The target is the urease accessory protein UreE from Paenibacillus azoreducens.

Target sequence: MIIEEIIANIEHLDREEIGKRHIEKVYLESADLVKRIQRVTTDHGNEIGIRLKQQRDLVAGDVLYMDDKNMIIVDVHSDDLLVIRPRSLQEMGNIAHQLGNRHLPAQFERDEMLVQYDYLVEELLVQLHIPHAREERKVKQAFRHIGHSHG

Starting minibinder sequence: SKKDFAKAAKYIFLAMQDPGNMDALAKEIAELLKENPGSPEIDFSSGDEKGEKFQKLLKEYLNQ

In silico complex, binder last:
Amino acid sequence: MIIEEIIANIEHLDREEIGKRHIEKVYLESADLVKRIQRVTTDHGNEIGIRLKQQRDLVAGDVLYMDDKNMIIVDVHSDDLLVIRPRSLQEMGNIAHQLGNRHLPAQFERDEMLVQYDYLVEELLVQLHIPHAREERKVKQAFRHIGHSHG
Amino acid sequence: SKKDFAKAAKYIFLAMQDPGNMDALAKEIAELLKENPGSPEIDFSSGDEKGEKFQKLLKEYLNQ
Repeated sequence: MIIEEIIANIEHLDREEIGKRHIEKVYLESADLVKRIQRVTTDHGNEIGIRLKQQRDLVAGDVLYMDDKNMIIVDVHSDDLLVIRPRSLQEMGNIAHQLGNRHLPAQFERDEMLVQYDYLVEELLVQLHIPHAREERKVKQAFRHIGHSHG
Repeated sequence: SKKDFAKAAKYIFLAMQDPGNMDALAKEIAELLKENPGSPEIDFSSGDEKGEKFQKLLKEYLNQ
């Protein structure tokens, strides 16, 4: 089986559509979400090829296959993260400034800044007295440098 | 309001990585701060050249 297109993301499907189907998962490392061409094995032992025609990353919850009885979806293994929880806008601004200057990949959700674990970043957070925790967490998207057009 | 912190942090982070967008990002943060009176001022003036440039732009938009 070769998957050339992503059908949908599970976030955008009705619970009835999900609940009537058996769920089979492809577990990826978050770093592999950027790979549009790869061979993977599902949690049921089925081998599938991914060869996306679209210029996009895989995202957790992406539906690779769907029929009337079955779904195959993307899931991710946990990453070892630093979860940064500044107490104020000043603390948030300070750490965003410092990490931005280092060109580290980061994700921003709600009141948290997420980076992959890095001993030097941890030392910086301690020196700045910024609340943080080291956690294993599933991310929805790959960590990438933010590339964008100036448009 | 904690949503606002994450948005501000993202824009500061982007401005430090790609200074070509710094003006637009400073404008967006200034508008966010005006909508949230009492938010502490962010001060980068003693940090580095990019931080000082961003701080100047931010203050300019806050005074509009």

All structures and effects on binding described here come from evaluating computer-modelled interfaces, and none has been measured.

The first trial combines K3R, A9E and D48N, which leave the binder's predicted hold on the target looser than that of the starting design. Lys3 and Ala9 lie in the binder's first helix, and Asp48 in a loop. Neither sequence settles into a dependable position on the target, so contacts cannot explain the loss. The starting design remains the reference, the best design so far and the basis for the next substitution.

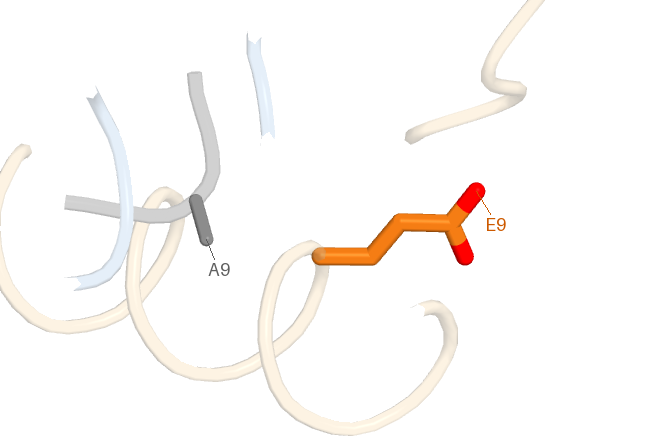
A9E, with the old binder laid onto the new pose and no target residue near enough to draw; close-ups show old side chains in gray, new ones in orange and target residues in blue. In every panel, a dashed line is a polar contact in that particular model; only those that persist from model to model count as bonds in the text.

In trial 2, D18Y is expected to leave affinity about the same. A loop carboxylate becomes an aromatic ring, which could bury more surface, but Tyr18 finds no consistent partner on the target. The reference is unchanged.

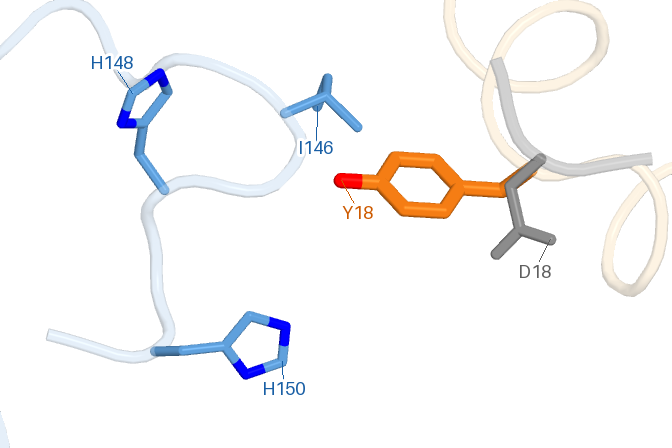
D18Y with target residues Ile146, His148 and His150.

Trial 3 makes F13R, and the computed verdict is destabilizing for binding. The first helix exchanges a hydrophobic ring for a flexible, charged side chain. Losing a group suited to burial is a plausible cause, though the placement is too uncertain to confirm it. Phe13 stays.

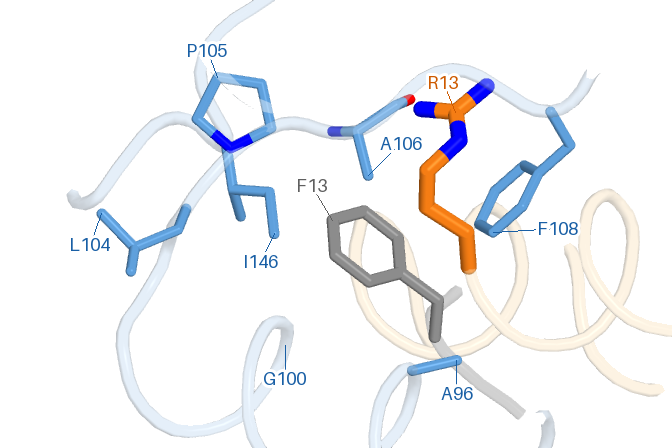
F13R with target residues including Leu104, Phe108 and Ile146.

The P40Y variant of trial 4 shows essentially unchanged predicted binding. Replacing this loop proline frees the backbone and adds a ring, yet the binder still has no well-defined place on the target. The substitution is not kept.

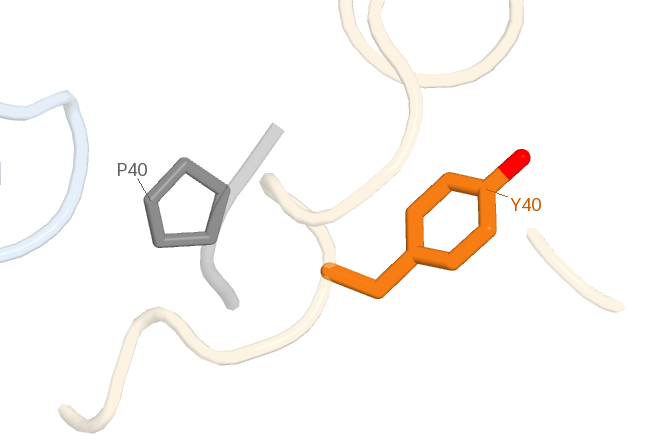
P40Y, with the old binder laid onto the new pose and no target residue near enough to draw.

Should A8K, K10R and N21D be made together, as in trial 5, recognition of the target is predicted to deteriorate. The first helix gains a positive charge and swaps a lysine for arginine, while the second gains a negative charge. With no reliable pose before or after, the cause is unresolved, and all three are dropped.

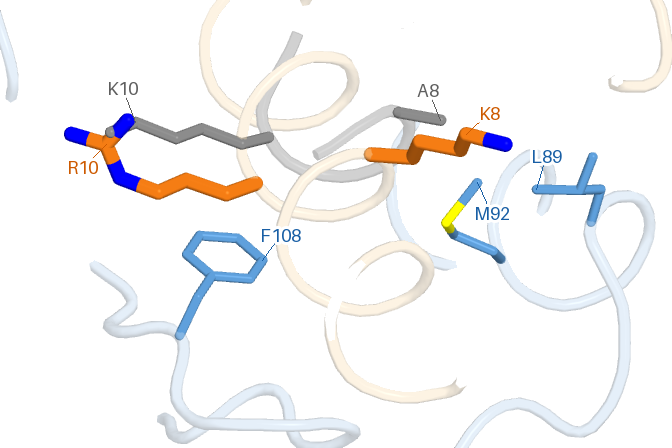
K10R and A8K with target residues Leu89, Met92 and Phe108.

In trial 6, D43L leaves the modelled hold on the target far tighter, and the binder now adopts a defined pose. Leu43, in a binder loop, only grazes Leu89, Gln90, Gly93 and Asn94 on a target helix. Such light contact hardly accounts for so large a gain. More likely, removing a carboxylate that is costly to strip of water lets the loop lie against the helix. This variant becomes the reference.

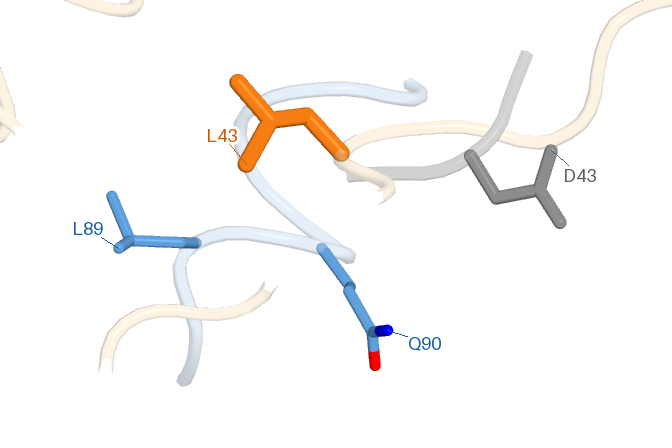
D43L with target residues Leu89 and Gln90, the old binder laid onto the new pose.

F5K, in trial 7, is expected to lower affinity. In the reference, Phe5 of the binder's first helix rests against the target's Ser88, Leu89 and Met92, whereas Lys5 retains only Met92. A slender chain ending in a charge seems a poor cover for this largely nonpolar patch. Phe5 is retained.

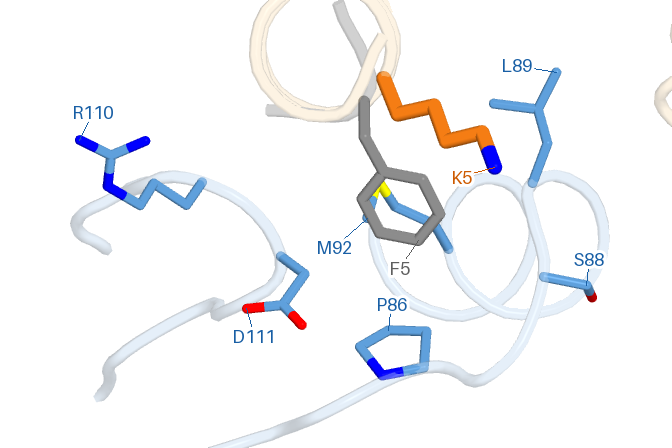
F5K with target residues including Ser88, Leu89 and Met92.

Trial 8 combines K2Y, A9V and F13H, and the computed verdict is strongly destabilizing. All three lie in the first helix. In the reference, Lys2 meets the target's Asp111, Ala9 fits against Met92 and Phe108, and Phe13 lies among Leu99, Gly100, Leu104, Ala106 and Phe108. The variant loses its defined pose altogether. A lost charge, a branched side chain in a tight space and a more polar ring could each contribute, but their effects cannot be separated. None is carried forward.

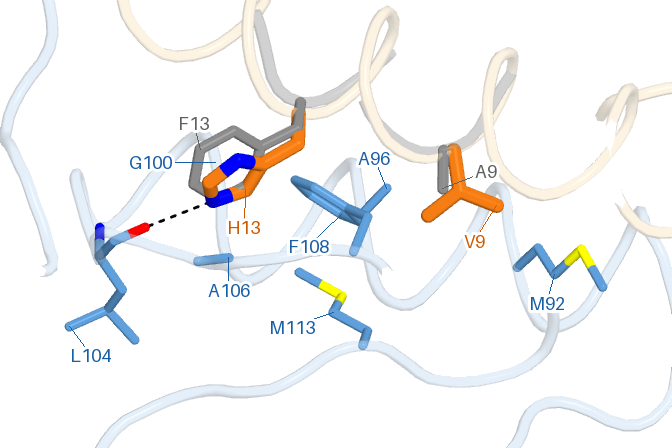
F13H and A9V with target residues including Met92, Leu104 and Phe108.

The M16F variant of trial 9 shows poorer predicted binding. Met16, in the first helix, lies against His97, Gly100 and Asn101 of the target helix. Phe16 keeps the first two but loses Asn101, and the backbone hydrogen bond from binder Ser45 to target Asn94 also disappears. A rigid ring probably follows this surface less well than flexible methionine and shifts the binder. Met16 stays.

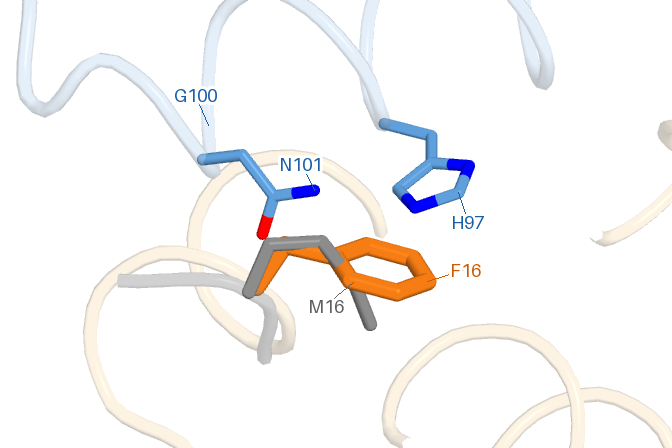
M16F with target residues His97, Gly100 and Asn101.

Should F13W be made, as in trial 10, recognition is predicted to improve. Like phenylalanine, Trp13 contacts the target's Leu99, Gly100, Ala106 and Phe108, but it also reaches Pro105 and Ile146, and it forms a hydrogen bond to the backbone of Leu104 in place of packing on that residue. Binder Gln17 gives up its own bond to that backbone, and Phe5 loses target Ser88. Indole appears to suit the site by offering a broad nonpolar face together with a hydrogen-bond donor. Arginine and histidine can also donate but are much more polar, which fits the earlier results. The Trp13 variant becomes the reference.

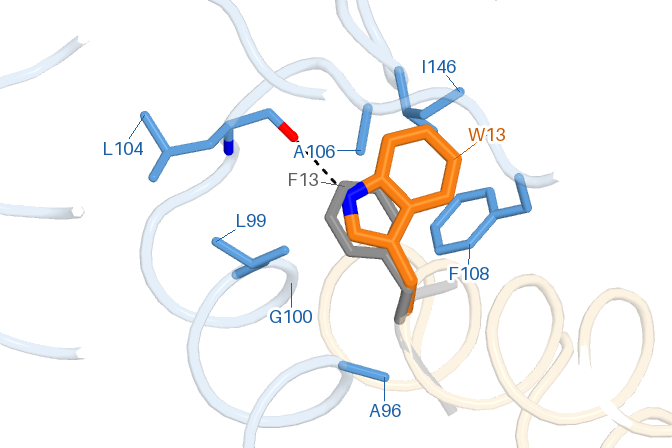
F13W with target residues including Leu104, Ala106, Phe108 and Ile146.

In trial 11, F5M, A9G and K50N together leave the modelled hold tighter. In the current reference, Phe5 touches the target's Pro86, Met92 and Asp111; the more pliable Met5 keeps these and adds Ser88 and Leu89. Gly9 only brushes Met92, Ala96 and Phe108, where alanine pressed on Met92 and Phe108. In the third helix, Asn50 has no lasting contact to replace the hydrogen bond from Lys50 to target Asn101.

The rest of the interface adjusts as well. Binder Leu32 gains target Leu89, Ile42 gains Gly93, and Ser45 gains a hydrogen bond to Asn94, while binder Ala6, Ile12 and Trp13 lose Glu109, Met92 and Leu99, respectively. The binder may be reseating around a smaller residue 9 and a more adaptable residue 5, but no single substitution can be credited. All three pass into the new reference.

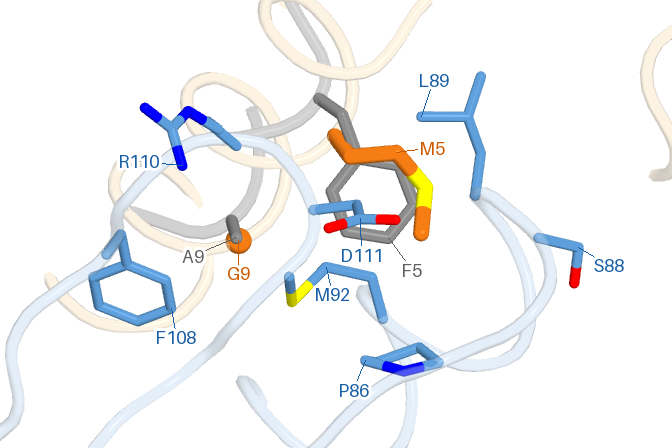
F5M and A9G with target residues including Pro86, Leu89, Met92 and Phe108.

K3D, G9F and P40L, in trial 12, are expected to lower affinity sharply. The faint contacts of binder Lys3 with target Arg110 and of Pro40 with Gln90 vanish. Phe9 reaches Pro86, Met92, Ile95, Ala96, Phe108 and Met113, and Trp13 gains Met113 too. However, binder Lys2 and Met5 both leave Asp111, and Ala6 leaves Phe108. The ring may wedge the start of the helix away from the target, although the accompanying substitutions could share responsibility. The reference stands.

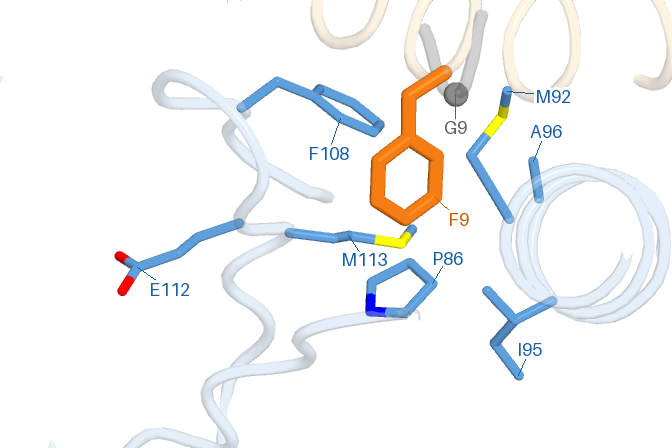
G9F with target residues including Pro86, Met92, Phe108 and Met113.

Trial 13 makes G9L alone, and the computed verdict is strongly destabilizing. Leu9 packs against the target's Pro86, Met92, Phe108 and Met113. Binder Trp13 gains Met113, Leu33 gains Leu89, and Ser45 bonds to Gln98, but Met5 loses Ser88 and Leu89, and Leu32 also loses Leu89. Here added bulk at position 9 is enough by itself to cause the loss, presumably by displacing well-fitted neighbors. The variants carrying glutamate, valine or phenylalanine here are consistent with that reading, though each had other substitutions. Gly9 stays.

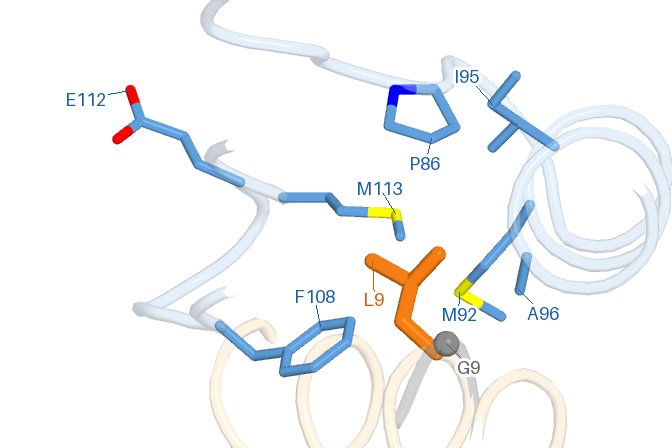
G9L with target residues including Pro86, Met92, Phe108 and Met113.

The K2R variant of trial 14 shows about the same predicted binding. Like lysine, Arg2 lies against Arg110 and Asp111 in a target loop. It forms a salt bridge with Asp111 but also brings its positive charge close to Arg110, so attraction and repulsion may cancel. Lys2 is retained.

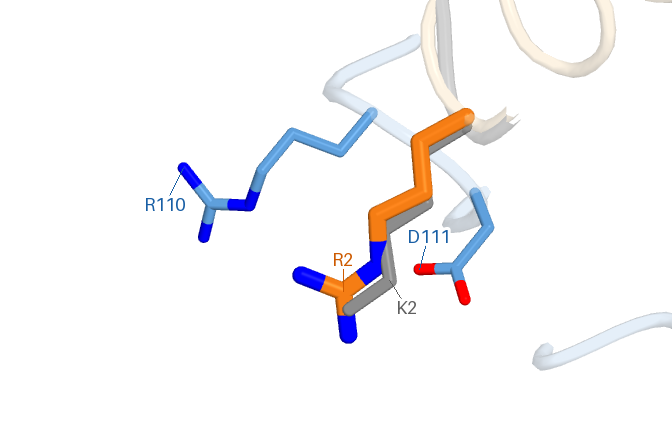
K2R with target residues Arg110 and Asp111.

Should L32T, S39V and E41Y be made, as in trial 15, recognition is predicted to deteriorate. In the second helix, the shorter Thr32 no longer reaches target Leu89, although Val39 in the following loop now packs there more closely than serine did. Tyr41 loses the light contact of Glu41 with Gln90. Further along, binder Ile42 leaves Gly93, and Ser45 loses its hydrogen bonds to Asn94. The valine contact apparently cannot make up for the lost packing and loosened loop, and the set is dropped.

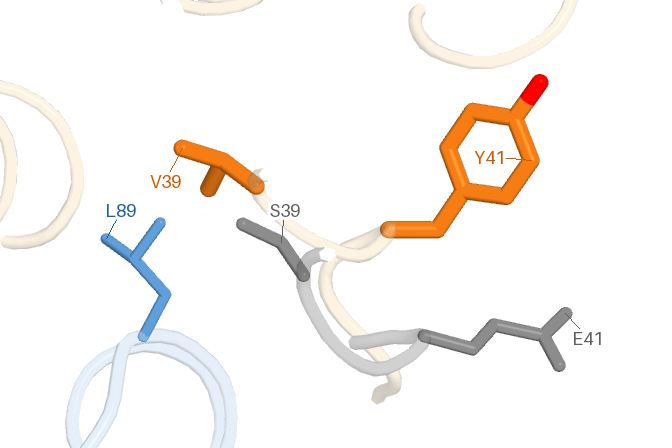
S39V and E41Y with target residue Leu89.

In trial 16, D4Q, A6G and A8K leave the modelled hold far looser, with no dependable pose remaining. In the reference, binder Asp4 and Ala8 skim target Leu89, while Ala6 packs on Phe108 and Arg110 and makes a backbone-to-backbone hydrogen bond with the latter. Glycine removes the methyl group and may destabilize the first helix, and lysine places a charge near a hydrophobic residue. Either could matter, but neither is isolated. The reference is unchanged.

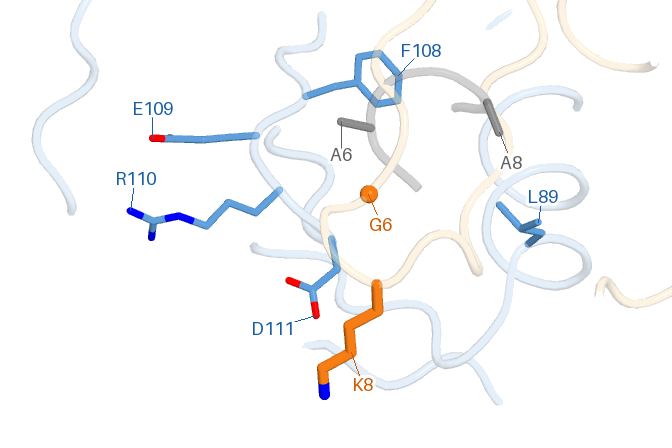
A6G and A8K with target residues including Leu89, Phe108 and Arg110, the variant laid onto the earlier design's pose.

The best design overall is that of trial 11, carrying F5M, A9G, F13W, D43L and K50N. Its interface is modelled with confidence, and it is predicted to bind far better than the starting design.

Final sequence: SKKDMAKAGKYIWLAMQDPGNMDALAKEIAELLKENPGSPEILFSSGDENGEKFQKLLKEYLNQ

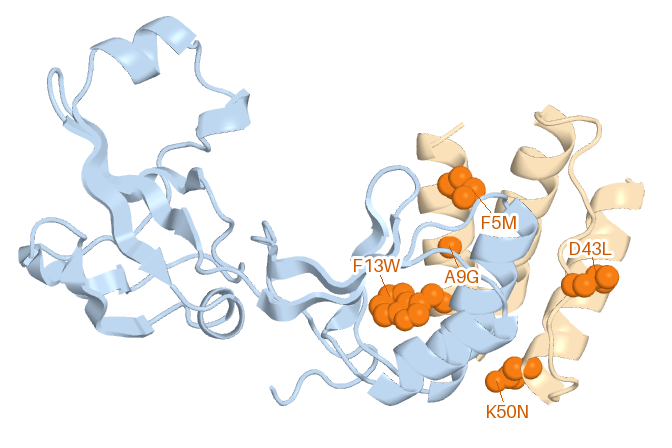
The final complex, with the target in pale blue, the binder in pale orange and side chains that differ from the start as orange spheres.

The predictions favor a binder whose first helix fits closely between the target helix running from Leu89 to Asn101 and the strand bearing Phe108. Binder position 13 does best with tryptophan, which covers Pro105, Ala106, Phe108 and Ile146 and bonds to the Leu104 backbone. Position 5 suits a nonpolar side chain over Leu89 and Met92, and position 16 a flexible methionine along His97, Gly100 and Asn101. Position 9 should stay very small, and position 2 accepts lysine or arginine beside Asp111. Ala6 against Phe108 and Arg110, and Ile12 against the target helix, complete the core of this face.

Alongside it, the models favor leucine over aspartate at binder position 43, whose backbone bonds to target Gln90. The best design also has Leu32 on Leu89, Ile42 and Phe44 over Gly93, and hydrogen bonds from Ser45 to Asn94 and from Asp48 to His97 and Asn101. The predictions argue against positive charge at positions 5 and 13, bulk at 9 and a rigid ring at 16, and more generally against any side chain that gains contacts of its own by displacing those of its neighbors.